User: The target is a PIN domain-containing protein from a Euryarchaeota archaeon, and the binder is a 63-residue minibinder.
Target sequence: MPTKAVLDSNVFLFGFERPRSNSHRILEKLAAGELRGVVTDRIVREVIGYLRKYYGKDLAVQFRGYILSTCDLILEADLDVRSDLVFLVGEKDAGALAAARALGLARLVSTDRDFARAPERRTPREFLVELREKPAPSDE
Starting binder, the first template: NEEEEFKKKLKKLLKEFAKLFGISFEEVREIVKKFIKGGVSEKKVINQIEFEILTLAAQKKKK

Structure prediction before any mutation:
Amino acid sequence: MPTKAVLDSNVFLFGFERPRSNSHRILEKLAAGELRGVVTDRIVREVIGYLRKYYGKDLAVQFRGYILSTCDLILEADLDVRSDLVFLVGEKDAGALAAARALGLARLVSTDRDFARAPERRTPREFLVELREKPAPSDE
Amino acid sequence: NEEEEFKKKLKKLLKEFAKLFGISFEEVREIVKKFIKGGVSEKKVINQIEFEILTLAAQKKKK
Repeated sequence: MPTKAVLDSNVFLFGFERPRSNSHRILEKLAAGELRGVVTDRIVREVIGYLRKYYGKDLAVQFRGYILSTCDLILEADLDVRSDLVFLVGEKDAGALAAARALGLARLVSTDRDFARAPERRTPREFLVELREKPAPSDE
Repeated sequence: NEEEEFKKKLKKLLKEFAKLFGISFEEVREIVKKFIKGGVSEKKVINQIEFEILTLAAQKKKK
């Protein structure tokens, strides 16, 4: 089984828009089957909503297929999103952290500083280093 | 045979993406060459090619 991690919406968006980024290298690993992602329904909505708005629905539909073929989907309604998680990372982000903990995953990948208080959080760069990959020069 | 079926799948996929996103044959060829240097194909190579085409389509829409 490949390495599995929760991937926040900004990993997909950075990776999609910036081909030289660390997030893009993560998306390449997803496409290659070297990594398996976990996403919540909120993460999917955020990514696809953004893509529909700025890139059109045909591209958004195709990228949704990429996400669903490379990632496991967890519905936030099926999670116990505890108030301590909301306090730790905020209401918007608590679902992703709850998904990581429910699945026993050590890693949640995000460029968002709101996750910095969670011990599971890795930047795309940190995550690639842990996978023993050469990171890009990019800051994220 | 499996190689011929892979090439058929790839050709069909690339025609669909070119039609949807206005990607030229030359652009598709360069992406394919990046992943099919050894001549042996797997299902995940198609997924990798799809992802690269989506990335290219995104860059074109920025313009």
Structures and outcomes alike are computed here, and no experiment has tested any of them. The first candidate puts valine in place of Phe21 and aspartate in place of Asn47. What happens?

Advisor: Phe21, in the binder's first helix, packs against the target's Asp58, Leu59 and Gln62. Asn47, in the third helix, only grazes the target's Ala31. The pair is expected to hurt badly, so the template stays. The modelled complex is too uncertain to show new contacts. Valine's smaller, non-aromatic side chain may cover too little of the target, but the two mutations can't be separated.

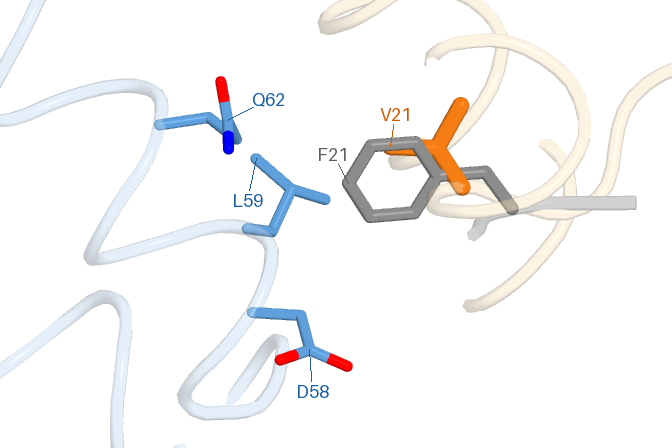
Valine (orange) in place of the binder's Phe21 (gray), laid onto the template's pose, with the target's Asp58, Leu59 and Gln62 in blue. Throughout, dashed lines are the polar contacts of just the one model drawn; some don't hold up in repeat predictions, and the text doesn't count them.

User: Next, leucine in place of Ala58, by itself.

Advisor: Ala58 sits in the third helix, against the target's Phe16 and Tyr55. This candidate outperforms the template in silico and replaces it. Leu58 keeps both contacts and adds the target's Glu17 and Phe63. The likely reason is size: leucine offers more nonpolar surface to a largely aromatic patch.

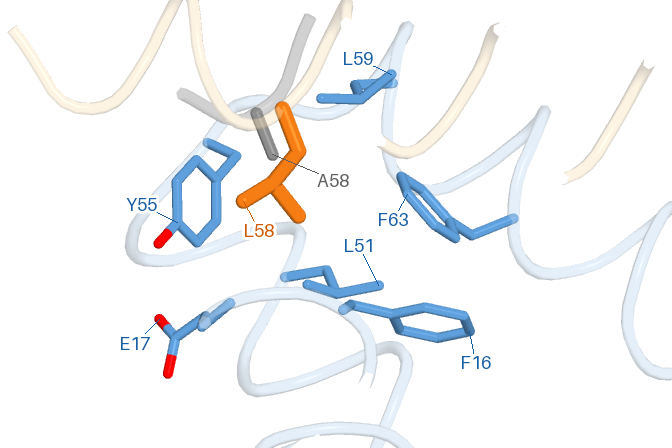
Leucine in place of the binder's Ala58, near the target's Phe16, Glu17, Tyr55 and Phe63.

User: What about a triple: threonine in place of Asn47, isoleucine in place of Leu58, and alanine in place of Lys62?

Advisor: In the template, Asn47 touches the target's Ala31 and Thr70, and Leu58 covers the patch just described. Lys62 hydrogen-bonds to the backbone of the target's Glu17 and rests on Tyr55. Together the three are expected to make little difference, and the template stays. Ile58 keeps Leu58's contacts and adds the target's Leu59, while Ala62 gives up the hydrogen bond. Leucine and isoleucine are similar in size and polarity, which may be why the swap is tolerated.

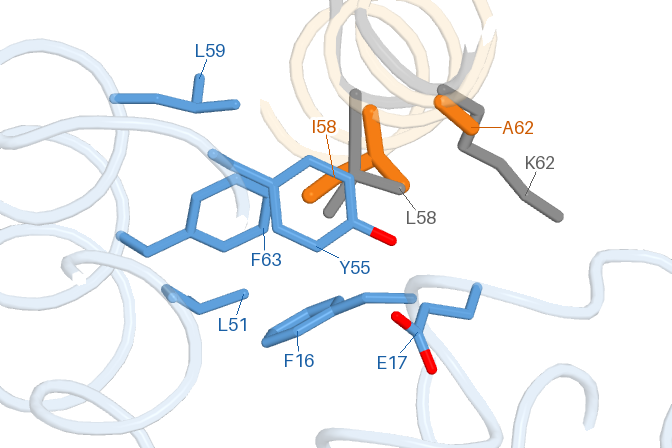
Isoleucine in place of the binder's Leu58 and alanine in place of Lys62, near the target's Phe16, Glu17, Tyr55 and Leu59.

User: Now leucine in place of Gln48 and valine in place of Phe51.

Advisor: Both residues are in the third helix. Gln48 packs on the target's Ala31 and Ala32; Phe51 reaches Phe16, His24, Leu27, Glu28, Ala31 and Tyr66. This candidate underperforms in silico and is dropped. Val51 holds only Ala31 and Tyr66, while Leu48 trades Ala31 for Glu28. Valine is probably too small to replace phenylalanine here, though Leu48 may share the blame.

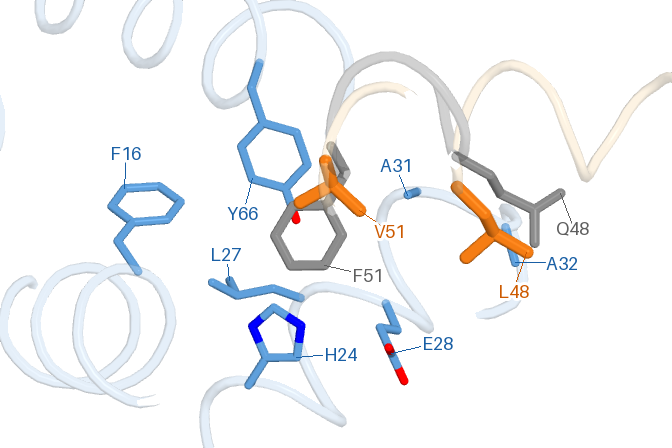
Valine in place of the binder's Phe51 and leucine in place of Gln48, near the target's His24, Leu27, Glu28, Ala31, Ala32 and Tyr66.

User: Arginine in place of Lys62, with nothing else changed?

Advisor: Lys62 still has its hydrogen bond to the backbone of the target's Glu17 and its contact with Tyr55. The swap is expected to leave the design about where it was, so the template is kept. Arg62 retains Tyr55 but not the hydrogen bond. That bond seems to count for little in the prediction.

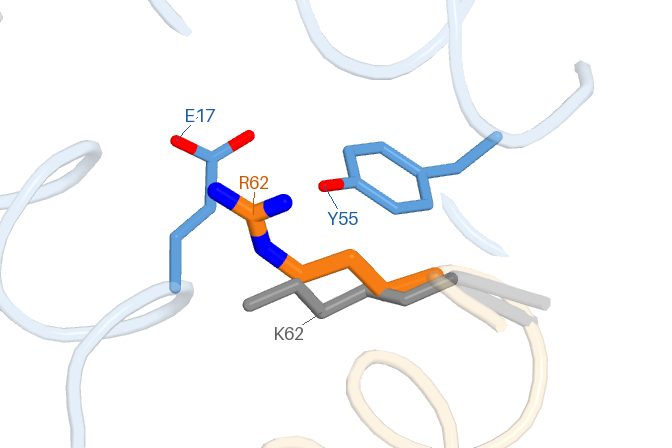
Arginine in place of the binder's Lys62, near the target's Glu17 and Tyr55.

User: Then tryptophan in place of Ala57, with leucine in place of Lys61.

Advisor: Ala57 lies lightly against the target's Leu59, and Lys61 packs on Tyr55. The pair is expected to hurt, and the template holds. Trp57 does gain the target's Asp58, Leu59 and Gln62, and Leu61 adds Leu59. Yet the binder's Phe21 loses Asp58 and Leu59, so the bulky tryptophan may be crowding it out.

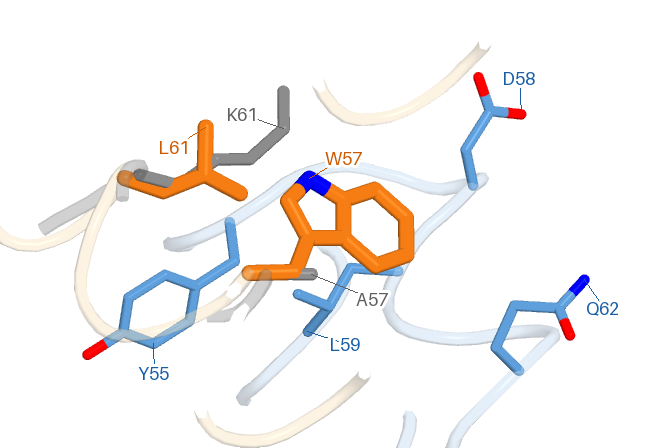
Tryptophan in place of the binder's Ala57 and leucine in place of Lys61, near the target's Tyr55, Asp58, Leu59 and Gln62.

User: Another triple: arginine in place of Lys19, aspartate in place of Lys44, and isoleucine in place of Lys61.

Advisor: Lys19, in the first helix, has no steady contact with the target. Lys44 brushes Ala31, and Lys61 packs on Tyr55. This candidate outperforms the template in silico and takes its place. Asp44 now packs on the target's Ala32, Ile61 touches Tyr55 and Leu59, and the binder's Leu20 gains Asp58 and Gln62. Nonpolar Ile61 plausibly suits Leu59, but the credit can't be divided among the three.

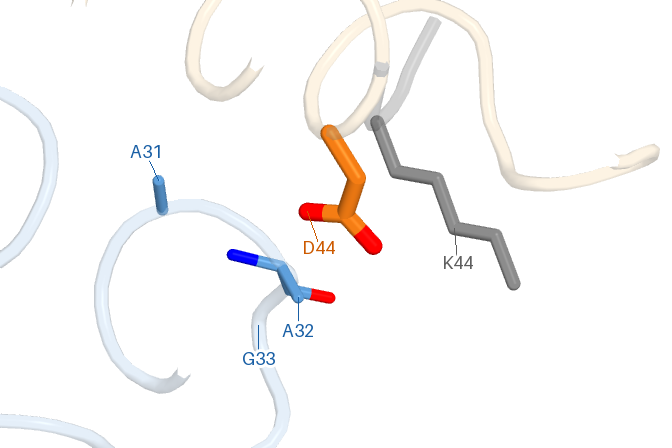
Aspartate in place of the binder's Lys44, near the target's Ala31, Ala32 and Gly33.

User: On that new template, alanine in place of Glu2 and leucine in place of Glu50?

Advisor: Glu2 has no steady target contact, and Glu50 lies only loosely near the target's Gln62 and Tyr66. The pair is expected to help and becomes the template. Leu50 packs on Tyr66, and the binder's Asn47 regains Thr70. Exchanging a charged side chain for a nonpolar one beside an aromatic ring is the likelier source of the gain, though Ala2 was not tested apart.

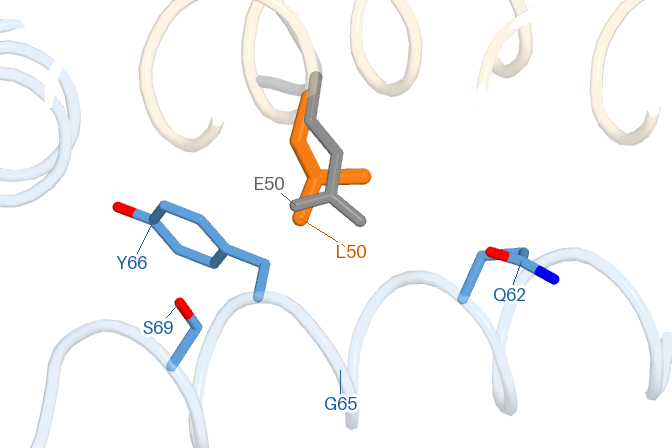
Leucine in place of the binder's Glu50, near the target's Gln62, Gly65, Tyr66 and Ser69.

User: How about tyrosine in place of Asp44, leucine in place of Asn47 and isoleucine in place of Phe51?

Advisor: Asp44 packs on the target's Ala32. Asn47 touches Ala31 and Thr70 and hydrogen-bonds to Ser69, while Phe51 covers His24, Leu27, Glu28, Ala31 and Tyr66. The trio underperforms by a wide margin in silico, so the template survives. Tyr44 and Leu47 make several contacts, but Leu47 lacks the hydrogen bond, Ile51 loses His24, Glu28 and Ala31, and the binder's Leu50 comes off Tyr66. Losing the aromatic ring at 51 may contribute; the three effects remain tangled.

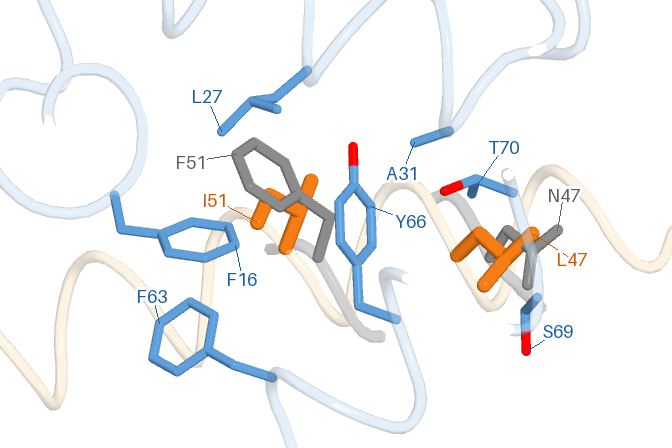
Isoleucine in place of the binder's Phe51 and leucine in place of Asn47, near the target's Leu27, Ala31, Tyr66, Ser69 and Thr70.

User: And lysine in place of both Phe21 and Phe51?

Advisor: Phe21 packs on the target's Asp58, Leu59 and Gln62, and Phe51 on the group around Leu27 and Tyr66. The double mutation is expected to hurt severely, and the template is unchanged. No reliable complex is predicted, so there are no new contacts to compare. Putting charge where two nonpolar rings were buried against the target is a probable cause.

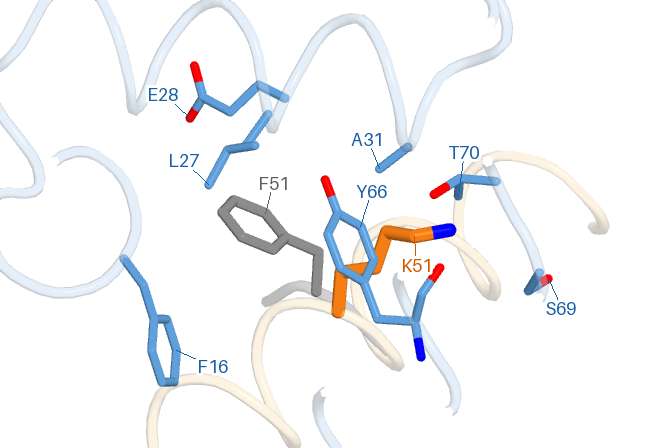
Lysine in place of the binder's Phe51, laid onto the template's pose, with the target's Leu27, Glu28, Ala31 and Tyr66.

User: Try aspartate in place of Asn47 together with leucine in place of Phe51.

Advisor: Asn47 has its Ala31 and Thr70 contacts and its hydrogen bond to the target's Ser69; Phe51 has its usual five neighbors. This candidate performs on a par with the template in silico, and the template stays. Asp47 and Leu51 each reproduce the contacts of the residue they replace. Leucine seems large and nonpolar enough to stand in for phenylalanine in this setting.

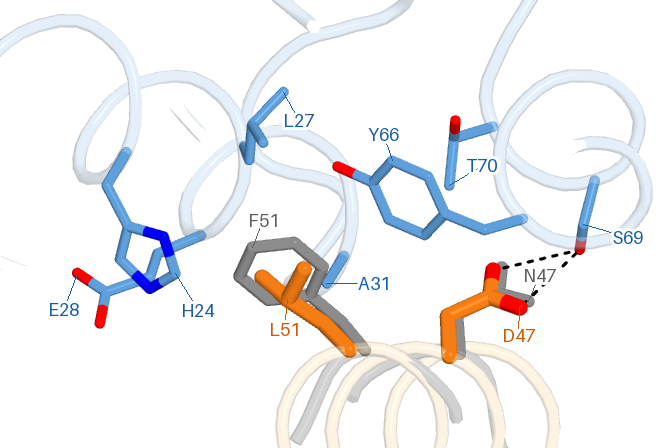
Leucine in place of the binder's Phe51 and aspartate in place of Asn47, near the target's His24, Leu27, Ala31, Tyr66, Ser69 and Thr70.

User: Glutamine in place of Glu52 and valine in place of Thr55?

Advisor: Glu52 has no steady target contact, and Thr55 just grazes the target's Phe16 and His24. The pair outperforms the template in silico and is carried forward. Val55 now packs on Phe16, while Gln52 comes only lightly near Glu28. Valine's less polar side chain probably suits the phenylalanine better, although the two mutations were not separated.

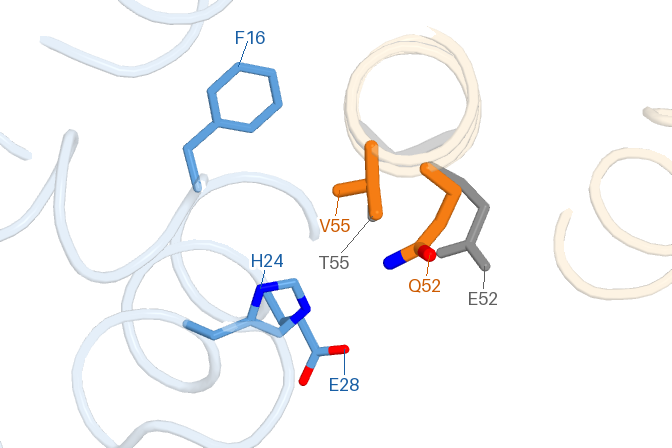
Valine in place of the binder's Thr55 and glutamine in place of Glu52, near the target's Phe16, His24 and Glu28.

User: Next come glutamate in place of Lys33, lysine in place of Val40 and histidine in place of Glu42.

Advisor: None of the three original residues touches the target steadily; Val40 lies in the loop before the third helix. The set is expected to help, and it becomes the template. Lys40 forms a salt bridge with the target's Glu34, while Glu33 and His42 still make no steady contact. Opposite charges meeting at position 40 offer a plausible reason, but not an isolated one.

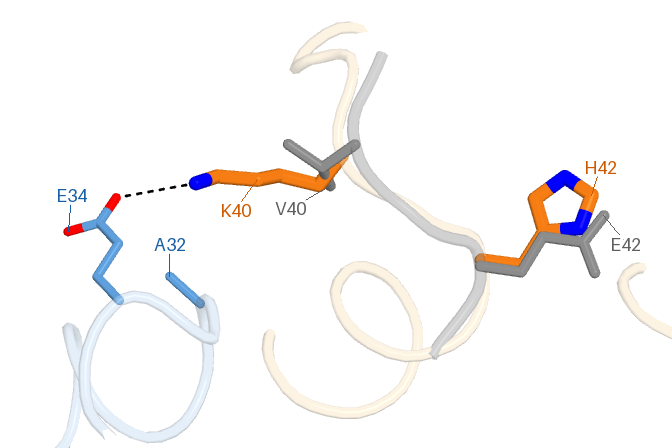
Lysine in place of the binder's Val40 and histidine in place of Glu42, near the target's Ala32 and Glu34.

User: Now phenylalanine in place of Gln48 and leucine in place of Phe51.

Advisor: Gln48 packs on the target's Ala31 and Ala32, and Phe51 on His24, Leu27, Glu28 and Tyr66. This candidate underperforms in silico and is set aside. Phe48 touches the same two alanines, and Leu51 even adds Ala31. The contacts don't explain the drop.

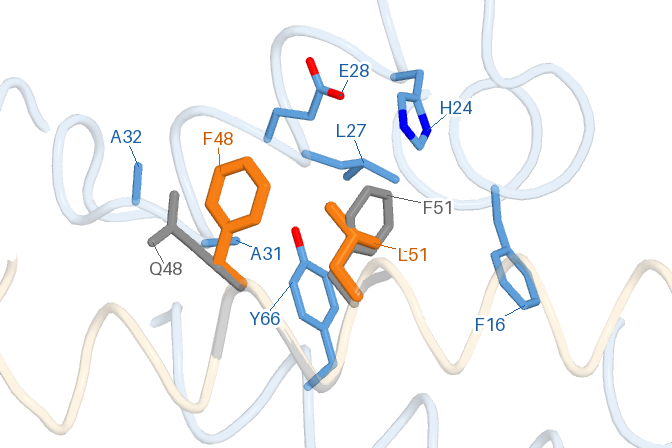
Leucine in place of the binder's Phe51 and phenylalanine in place of Gln48, near the target's His24, Leu27, Ala31, Ala32 and Tyr66.

User: Only one mutation this time: aspartate in place of Gln52.

Advisor: Gln52 makes light contact with the target's His24 and Glu28. The change is expected to be neutral, and the template remains. Asp52 sits close to Glu28, a like charge that might be expected to cost something. The contact is perhaps too marginal for that to matter.

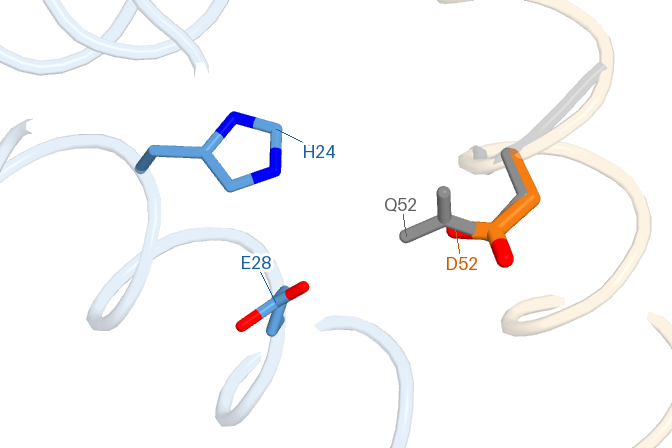
Aspartate in place of the binder's Gln52, near the target's His24 and Glu28.

User: Tyrosine in place of Phe51, alone?

Advisor: Phe51 packs on the target's His24, Leu27, Glu28 and Tyr66. Predicted performance is essentially level, so the template is retained. Tyr51 keeps all four neighbors and adds a hydrogen bond to His24. Keeping the aromatic ring likely preserves the fit, while the extra bond brings no clear predicted gain.

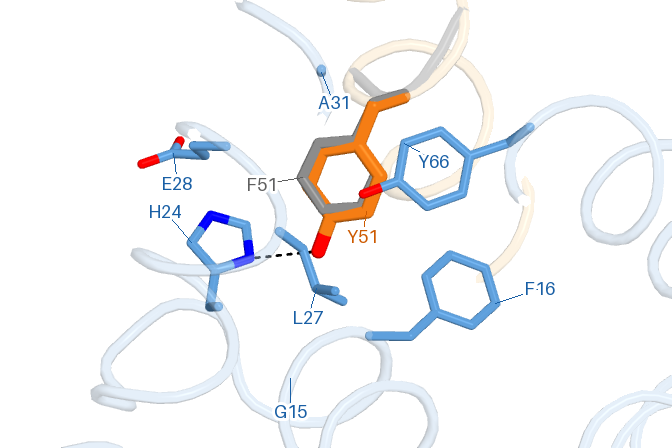
Tyrosine in place of the binder's Phe51, near the target's His24, Leu27, Glu28 and Tyr66.

User: What about threonine in place of Phe17, methionine in place of Phe21 and leucine in place of Ala57?

Advisor: On the first helix, Phe17 packs on the target's Gln62 and Phe21 on Asp58 and Leu59. Ala57, on the third, lightly touches Leu59. Together these mutations are expected to hurt a great deal, and the template stands. Leu57 packs on Leu59, but Thr17 and Met21 have no steady contact. Losing both aromatic side chains probably loosens the first helix's hold, with Leu57's share unknown.

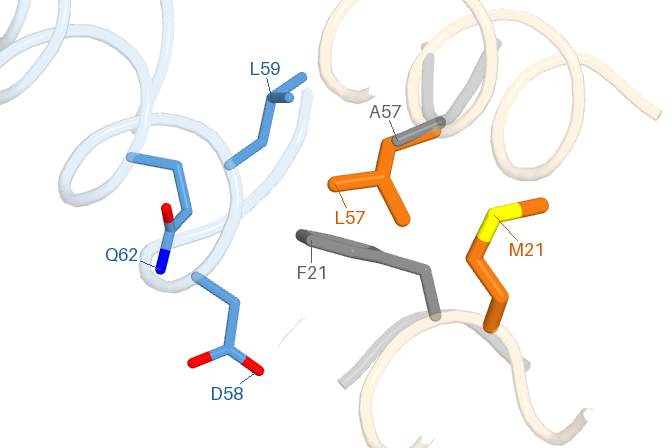
Methionine in place of the binder's Phe21 and leucine in place of Ala57, near the target's Asp58, Leu59 and Gln62.

User: Tyrosine in place of Lys43, with threonine in place of Leu58?

Advisor: Lys43 sits near the target's Arg36, a like charge, and Leu58 packs on Phe16, Glu17, Tyr55 and Leu59. The pair underperforms in silico, leaving the template in place. Tyr43 packs on the target's Ser69 and hydrogen-bonds to its backbone, but Thr58 keeps only Tyr55. The smaller, more polar threonine is the likelier weak point, though the pair was tested only together.

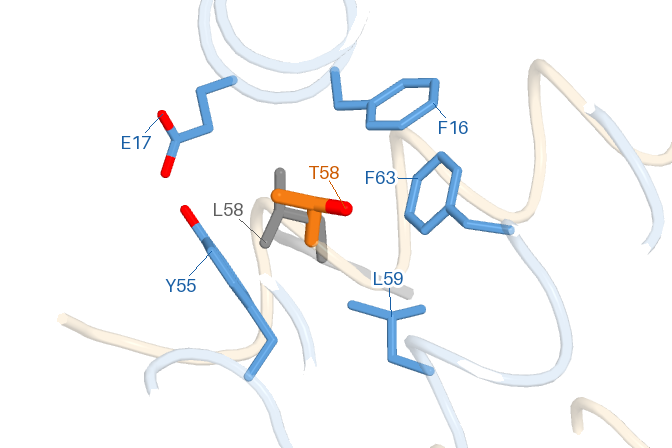
Threonine in place of the binder's Leu58, near the target's Phe16, Glu17, Tyr55 and Leu59.

User: And alanine in place of both Gln48 and Leu50, plus lysine in place of Phe51?

Advisor: Gln48 packs on the target's Ala31 and Ala32, Leu50 on Tyr66, and Phe51 on His24, Leu27, Glu28 and Tyr66. The trio is expected to hurt very badly, and the template is kept. The modelled complex is again too uncertain to read contacts from. Two side chains shrink and a third gains a charge, so a broad loss of nonpolar cover is a reasonable guess.

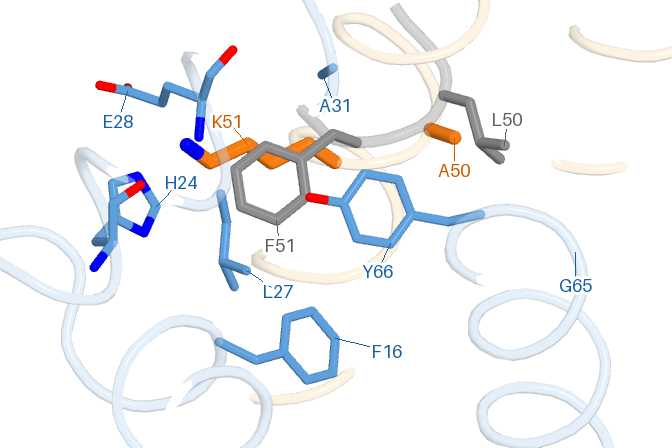
Lysine in place of the binder's Phe51 and alanine in place of Leu50, laid onto the template's pose, with the target's His24, Leu27, Glu28 and Tyr66.

User: Which design is the best overall?

Advisor: It is the template that gained Glu33, Lys40 and His42, and it is predicted to be far better than the start.
Best design: NAEEEFKKKLKKLLKEFARLFGISFEEVREIVEKFIKGGKSHKDVINQILFQILVLALQKIKK

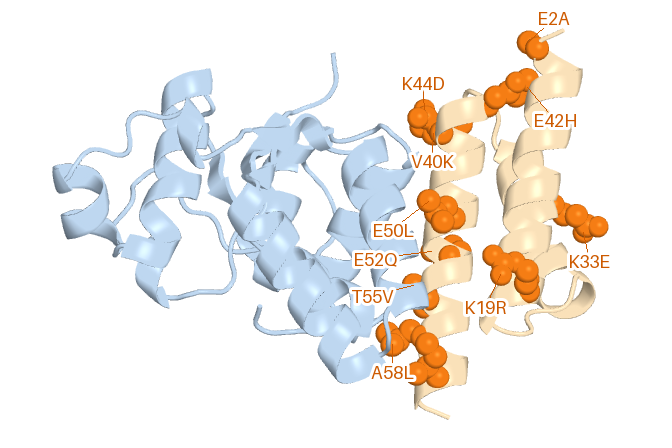
The whole complex, with the target in pale blue, the binder in pale orange, and the side chains that differ from the start as orange spheres.

User: So what does this target want from a binder?

Advisor: The predictions favor a third helix that lays nonpolar side chains along the target, braced by the first helix. Position 51 is central, facing the target's His24, Leu27, Glu28 and Tyr66. Phenylalanine or tyrosine suits it; leucine gives mixed results in combinations, and candidates with valine, isoleucine or lysine there all fare worse.

Position 58 wants a larger nonpolar side chain against the target's Phe16 and Tyr55. Leucine beats alanine on its own, isoleucine looks equivalent within a triple, and threonine appears in a weaker pair. Leu50 beside Tyr66, Val55 beside Phe16 and Ile61 beside Tyr55 and Leu59 all arrived in improved candidates, but always with other mutations.

On the first helix, keep Phe21, and probably Phe17. Every candidate that replaces Phe21 is expected to do much worse, though never as a single change. Gln48 is also best left alone, since all three candidates that alter it decline. Be wary of enlarging Ala57: both attempts gain contacts, yet both candidates lose ground.

Polar and charged residues fit better around the edges. Lys40 can pair with the target's Glu34, and position 47 accepts aspartate or threonine in candidates that hold level. Positions 52 and 62 are forgiving, so they are poor places to look for large gains. Above all, the predictions advise against putting charge at position 51 or trimming the large nonpolar side chains, and they show that extra contacts alone don't guarantee a better design.